Minibinder mutations against glycine cleavage system H protein

The binder covered an acidic face of glycine cleavage system H protein from the FCB group, where short strands and loops placed a methionine and several valines among glutamates and an aspartate. The starting design was a 63-residue minibinder with three helices. All structures and binding outcomes here came from computation, and none was measured.

Target sequence: MSNVPEDLRYTDTHEWVKYLGDGEYMMGLTFYAQDQMGEIVMVEFPGLNEYGIGDVMGSLEAVKTAEDFYAPFDCRVARVNEALEDEPALINEDCYGRGWLVVVRTDDPSAFEGLKTAQEYSEFIGE

Starting binder: PPPGEIEERVERYVEIWEGKSPESQEKEIEKAEKLLERLEKDDGDNYYIIEFLKLFLERLKQQ

The predicted pose of the binder on its target:
């Protein structure tokens, strides 16, 4: 059984995306990705700027490895999860909830609709 | 495997640190030192993050 919530959309780089309303979308790291990384100990956040699809927004340093995280579509960063400065392991403990990374805005809702469904992502990670 | 060279990844965090207040800068050094001490006592396969933290602290203390 995979931990891939049905009500989210997913990227090829293991981010989940959740619509919040009013053109805002929350993004974080999937359970699959944080499980592979082990304990996350440092996070680099983006500035409150515009990003193009696939741009590096920030990074995660973990016990086993490190990864970047990427813009899910053309967007502007509205806010970052500042709790992760003191408690980066929230990503491991509650990746779909308290471990969110950023909230972004876009004027193009079709970008969100083009992301992978939970079924497509489950197939993508071999589950 | 981590994207990019470890030195380049460390420099990204050094640049963030350079932009913080002196109080926040000191707090980050203390956090990194405590984390390094903890990880060096662990038996796990944590070679990457230990090298990352050592290089990070080295760069911060050159200021």
């Amino acid at each position: 059984m995979s931990n891939v919530p049905e009500d989210l959309r997913y990227t090829d780089t293991h981010e989940w995306v959740k619509y919040l309303g009013d053109g805002e979308y929350m993004m974080g790291l999937t359970f699959y990705a944080q499980d592979q990384m082990g304990e996350i100990v440092m996070v680099e956040f983006p500035g409150l700027n515009e990003y193009g699809i696939g741009d590096v927004m920030g990074s995660l340093e973990a016990v086993k490895t490190a990864e970047d995280f990427y813009a899910p579509f053309d967007c502007r960063v509205a806010r970052v999860n500042e709790a992760l400065e003191d408690e980066p392991a929230l990503i491991n403990e509650d990746c779909y909830g308290r471990g969110w990374l950023v909230v972004v805005r876009t004027d193009d809702p079709s970008a969100f609709e083009g992301l992978k469904t939970a079924q497509e992502y489950s197939e993508f990670i071999g589950e | 495997p981590p994207p990019g060279e470890i030195e380049e990844r460390v420099e990204r965090y050094v640049e963030i640190w350079e932009g913080k207040s002196p109080e926040s800068q000191e707090k980050e050094i203390e956090k990194a030192e405590k984390l390094l001490e903890r990880l060096e006592k662990d038996d796990g396969d944590n070679y990457y993050i230990i090298e990352f933290l050592k290089l990070f602290l080295e760069r911060l203390k050159q200021q």

Each trial mutated the working design, meaning the best binder up to that point.

Trial 1. Tyr13→Leu with Ile49→Phe left predicted affinity greatly diminished versus the working design. Tyr13, on helix 1, had lain against the target's Met42, Val43, Glu44 and Glu61 and hydrogen-bonded to Ser59 and the Glu44 backbone. Ile49, on helix 3, had rested on the target's Val41, Ala62 and Val63. The variant could not be placed reliably. Leucine lacks the ring and hydroxyl, and phenylalanine may have crowded its site, but the effects were inseparable.

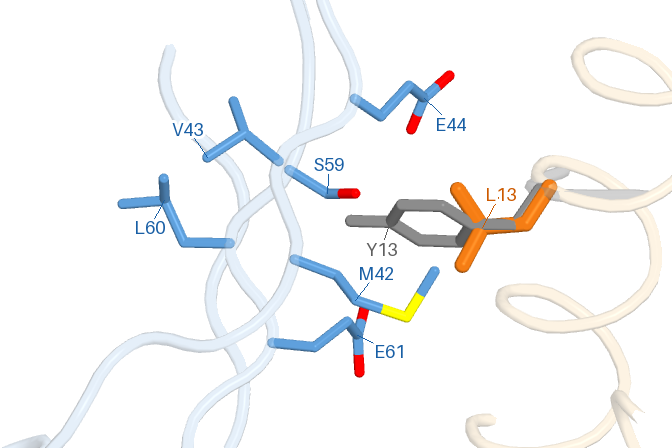
Tyr13→Leu, overlaid on the earlier pose near the target's Met42, Glu44, Ser59 and Glu61, with the old side chain gray, the new one orange and target residues blue. These views use one predicted model apiece and draw its polar contacts as dashes; the text follows the consensus of the predictions, so the two can differ.

Trial 2. Engineering in Phe52→Tyr and Leu53→Ile gave the target a much looser predicted partner. On helix 3, Tyr52 kept the phenylalanine's contacts with the target's Met42 and Glu61, while Ile53 only grazed Met42. The binder's Arg12 and Tyr13 both lost contacts along the target's Val43–Glu44 stretch, suggesting that helix 1 sat less well.

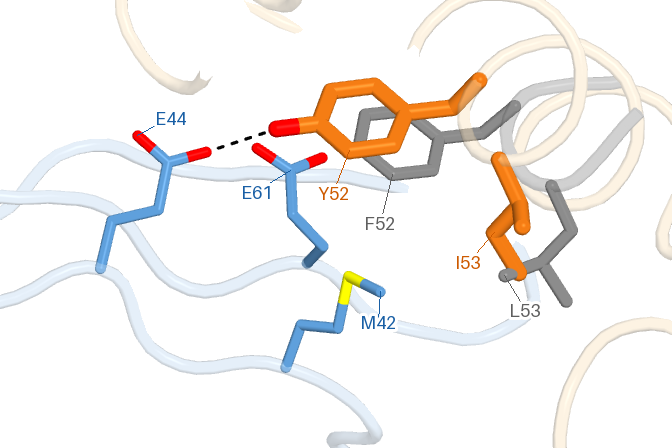
Phe52→Tyr and Leu53→Ile beside the target's Met42, Glu44 and Glu61.

Trial 3. Relative to the working design, Arg12→Tyr with Asp45→Asn was predicted to bind far worse. Arg12, on helix 1, had formed salt bridges with the target's Glu44 and Asp68, whereas the loop residue Asp45 had only brushed its Val63. No dependable complex emerged. Losing a positive charge between two carboxylates seemed the likelier cause.

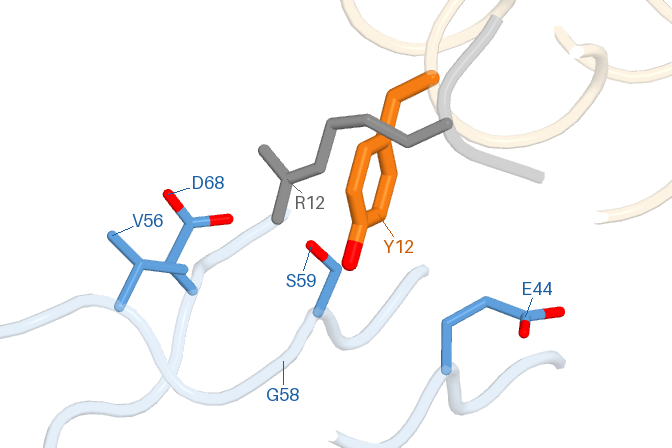
Arg12→Tyr near the target's Glu44, Ser59 and Asp68.

Trial 4. With Leu39→Phe and Phe52→Tyr, the modelled binder held the target less firmly. Phe39, on helix 2, added the target's Val41 to the leucine's contact with Val63, and Tyr52 stayed on Met42 and Glu61. As in trial 2, however, the binder's Tyr13 lost its hydrogen bond to the target's Glu44 backbone. That cast suspicion on the shared Tyr52, whose extra hydroxyl found no hydrogen bond to the target.

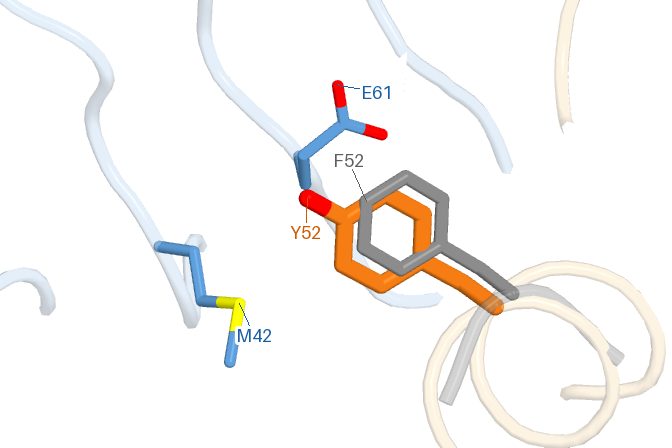
Phe52→Tyr beside the target's Met42 and Glu61.

Trial 5. Tyr13→Ile with Ile49→Val yielded a binder expected to grip the target much less firmly. Its position on the target was uncertain. Isoleucine could not supply the tyrosine's hydrogen bonds around the target's Ser59, and valine offered less surface to its Val41. Either loss could have contributed.

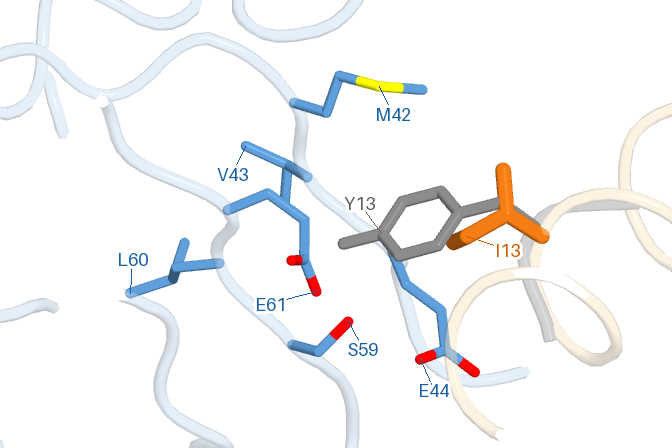
Tyr13→Ile, overlaid on the earlier pose near the target's Met42, Glu44, Ser59 and Glu61.

Trial 6. When Leu35→Gln and Arg38→Pro were applied, predicted binding persisted about unchanged. On helix 2, Gln35 traded nonpolar contact with the target's Val41 for a hydrogen bond to that residue's backbone. Pro38 gave up the salt bridge to the target's Glu39. Either that bridge mattered little or the new contacts offset it. The starting design remained the working design.

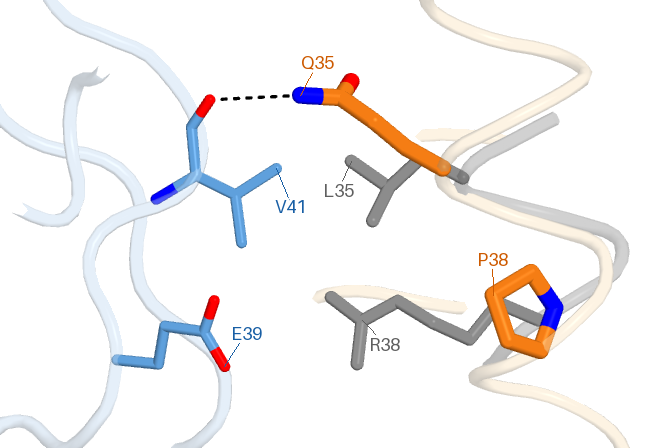
Leu35→Gln and Arg38→Pro near the target's Glu39 and Val41.

Trial 7. After Tyr48→Lys and Ile49→Tyr, computed affinity fell far below that of the working design. Tyr48, on helix 3, had hydrogen-bonded to the target's Glu61 and leaned on Thr65 and Ala66. The variant found no convincing placement. Lysine suited the target's charge but lacked a ring, and Tyr49 may have been too bulky beside the target's Val41 and Val63.

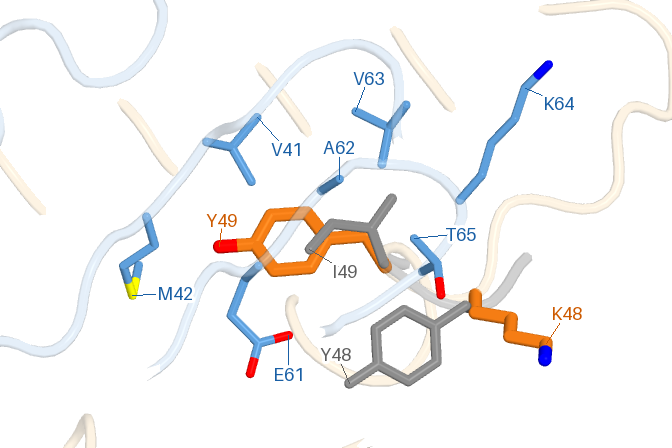
Tyr48→Lys and Ile49→Tyr near the target's Val41, Glu61, Val63 and Thr65.

Trial 8. Arg12→Met with Tyr13→Glu made the binder a far looser partner in the prediction. No trustworthy arrangement was found. Methionine could not form the salt bridges to the target's Glu44 and Asp68, and Glu13 replaced a well-connected ring with a charge likely to repel the target's Glu44 and Glu61.

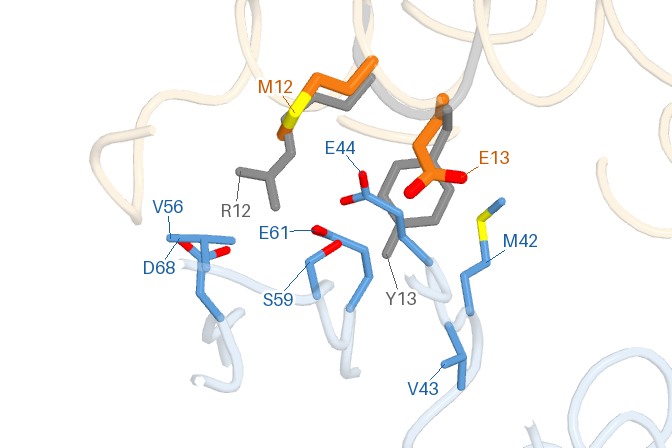
Arg12→Met and Tyr13→Glu, overlaid on the earlier pose near the target's Glu44, Glu61 and Asp68.

Trial 9. Compared with the working design, Pro2→Tyr with Pro3→Lys was expected to bind much worse. The N-terminal prolines had rested on the target's Ala66 and Glu67. Tyr2 merely skimmed its Lys64 and Thr65, and Lys3 made no lasting contact despite its complementary charge. Proline's rigidity may have held this tail in place.

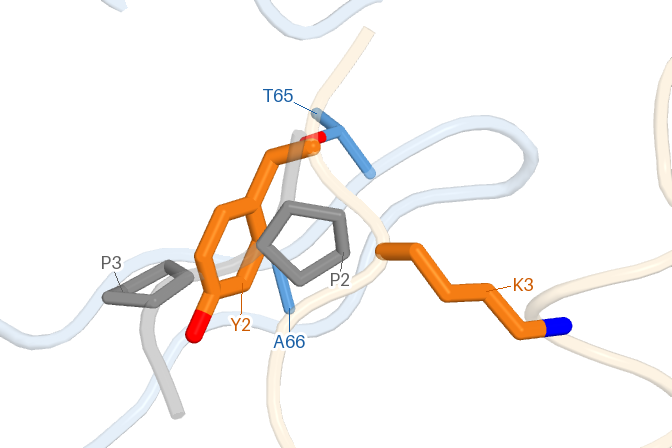
Pro2→Tyr and Pro3→Lys near the target's Thr65 and Ala66, with the old binder overlaid on the new pose.

Trial 10. With Pro2→Ser and Lys27→Arg, the binder was predicted to hold the target less firmly. Ser2 left the target's Ala66, and the unchanged Pro3 came away from its Glu67, again suggesting a looser tail. On helix 2, Arg27 turned a glancing contact with the target's Asp86 into a salt bridge, which apparently did not compensate.

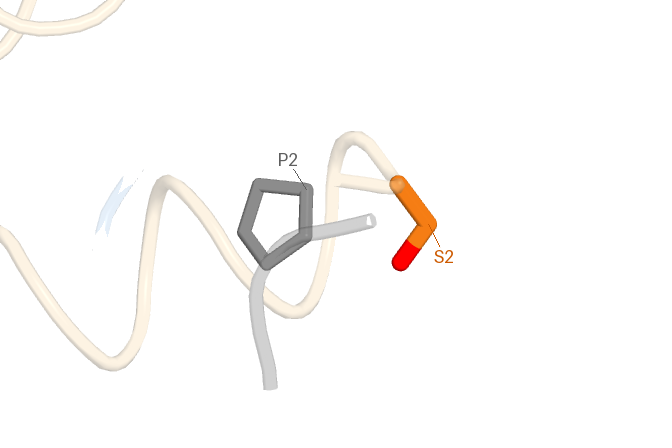
Pro2→Ser, with the old binder overlaid on the new pose and no target residue close enough to draw.

Trial 11. Asn46→Tyr with Ile49→Val gave a binder whose modelled grip was about as firm as before. Tyr46, in the loop before helix 3, settled on the target's Val63, which asparagine had scarcely reached. Val49 kept the target's Ala62 and Val63 but lost Val41. Valine was thus tolerated here, pointing to Tyr13→Ile as the main problem in trial 5, although Tyr46 may have masked a cost. Neither mutation was kept.

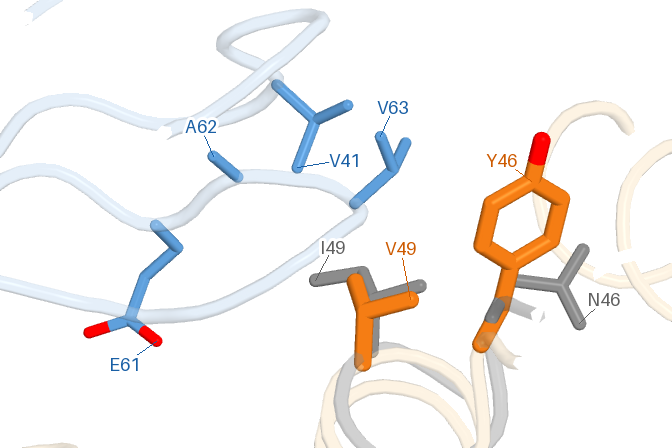
Asn46→Tyr and Ile49→Val near the target's Val41, Ala62 and Val63.

Trial 12. Once Arg12→Asp and Leu53→Ser were applied, predicted binding weakened sharply. The complex could not be modelled with confidence. Asp12 put a negative charge where arginine had paired with the target's Glu44 and Asp68. Leu53 had made no consistent target contact, so any harm from serine may have come through the binder's own fold.

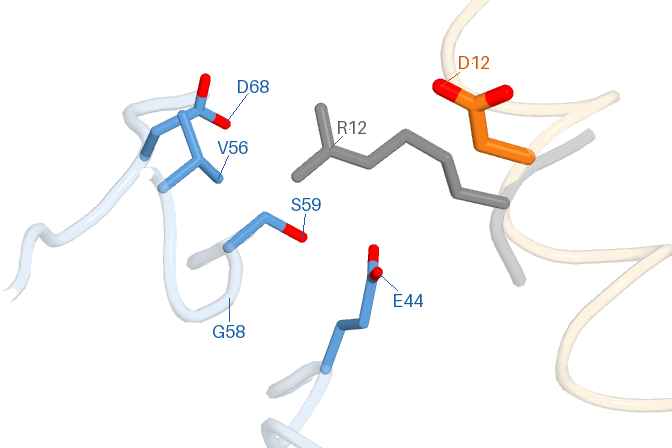
Arg12→Asp near the target's Glu44, Ser59 and Asp68.

Trial 13. Gly19→Lys with Leu39→Trp improved predicted affinity over the working design. Trp39 kept the target's Val63 and extended to its Glu39. Elsewhere, the binder's Tyr13 gained a hydrogen bond to the target's Glu61, and Tyr48 reached the target's Lys64. Position 19 stayed off the interface, though lysine may have steadied helix 1 or eased the approach to an acidic surface. The broad indole was a plausible contributor, but neither mutation was tested alone. Both entered the working design.

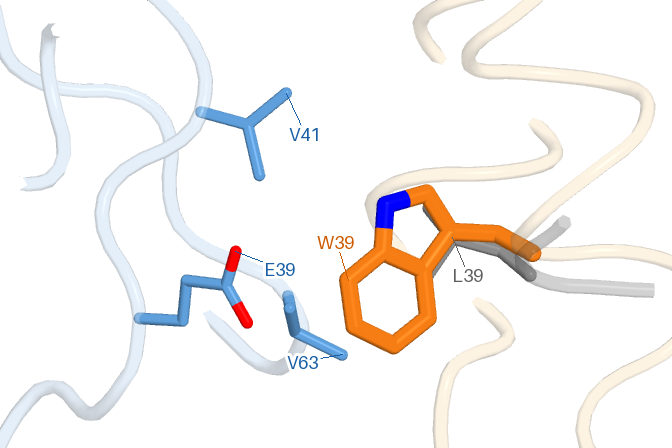
Leu39→Trp beside the target's Glu39, Val41 and Val63.

Trial 14. Adding Ile16→Asn and Phe56→Tyr gave the target a tighter predicted partner. On helix 1, Asn16 stayed against the target's Glu44 and added a hydrogen bond, as an amide can and isoleucine cannot. Tyr56, on helix 3, kept the ring contact with the target's Met42. The binder's Trp39 also reached the target's Val41, while Arg12 drew back from Glu44. The credit could not be divided, and both mutations were carried forward.

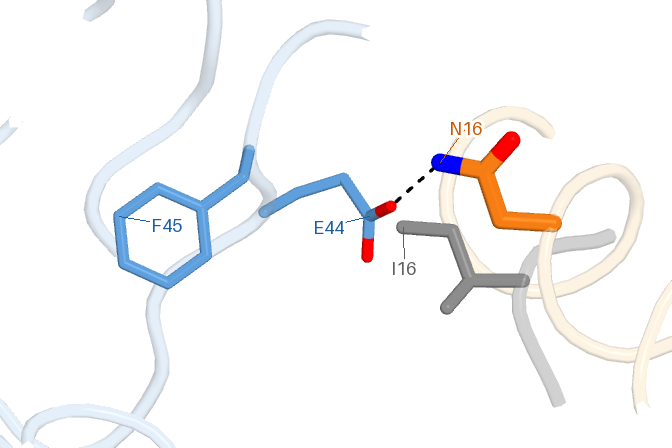
Ile16→Asn beside the target's Glu44 and Phe45.

Trial 15. Relative to this working design, Ser24→Lys with Lys31→Met was predicted to bind worse. Both sat on helix 2, where position 24 had no steady target contact before or after. Lys31 had hydrogen-bonded to the backbone of the target's Glu85, whereas Met31 only lightly touched Glu85 and Met42. Losing that donor and its charge plausibly explained the decline.

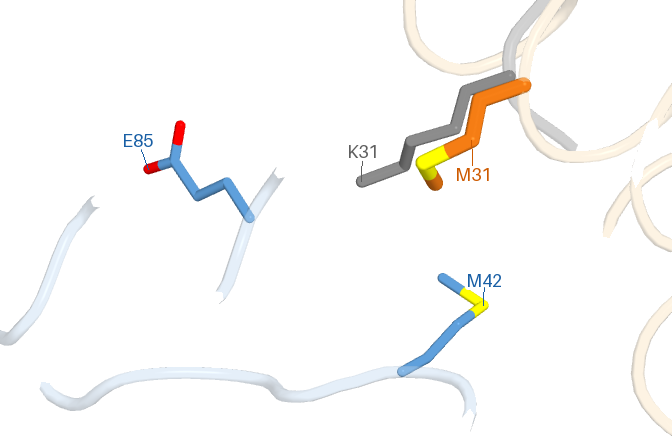
Lys31→Met near the target's Met42 and Glu85.

Trial 16. With Tyr13→Ala and Lys31→Met, the computed hold on the target was much weaker. Ala13 retained only the target's Glu44 from the tyrosine's broad footprint, and Met31 lay on its Met42 without the bond to Glu85. The binder's Arg9 also lost its salt bridge to the target's Glu61. The drop exceeded that of trial 15, which shared Met31, implicating the missing tyrosine.

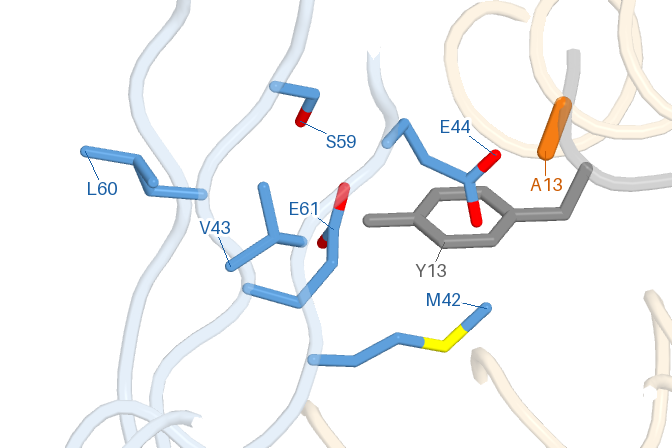
Tyr13→Ala near the target's Met42, Glu44, Ser59 and Glu61.

The best design overall came from trial 14 and carried Gly19→Lys, Leu39→Trp, Ile16→Asn and Phe56→Tyr. It was predicted to bind better than the starting design, with a confidently modelled interface.

Final binder: PPPGEIEERVERYVENWEKKSPESQEKEIEKAEKLLERWEKDDGDNYYIIEFLKLYLERLKQQ

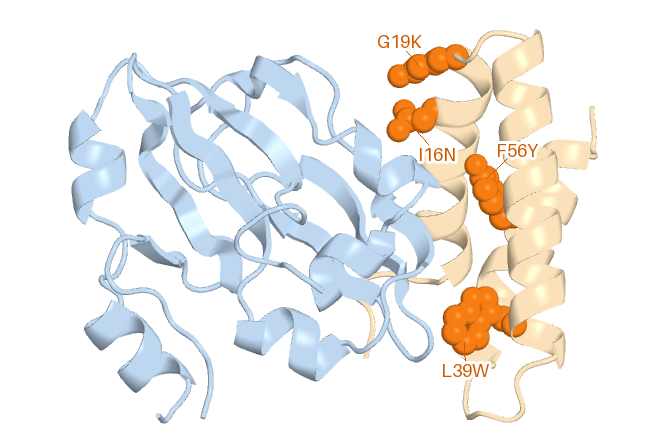
The final complex, with the target pale blue, the binder pale orange and side chains that differ from the start shown as orange spheres.

The predictions favored a binder centered on Tyr13, with its ring across the target's Met42–Glu44 strand and hydrogen bonds to the Glu44 backbone and Glu61. Around it they favored positive or hydrogen-bonding side chains: the binder's Arg9 facing Glu61 and Asp68, Arg12 facing Ser59 and Asp68, Asn16 facing Glu44, and Lys31 facing the Glu85 backbone. The target's Val41 and Val63 suited Trp39 and a branched aliphatic residue at binder position 49, and its Met42 suited the rings of Phe52 and Tyr56. The binder's Tyr48, Pro2 and Pro3 covered the target's Lys64–Glu67 stretch.

The changes to avoid were replacing the binder's Tyr13, removing the positive charge at 12 or 31, putting an aromatic ring at 49 or tyrosine at 52, and losing the tail prolines. Because every trial paired two mutations, these preferences remained inferences, best supported at positions 12 and 13.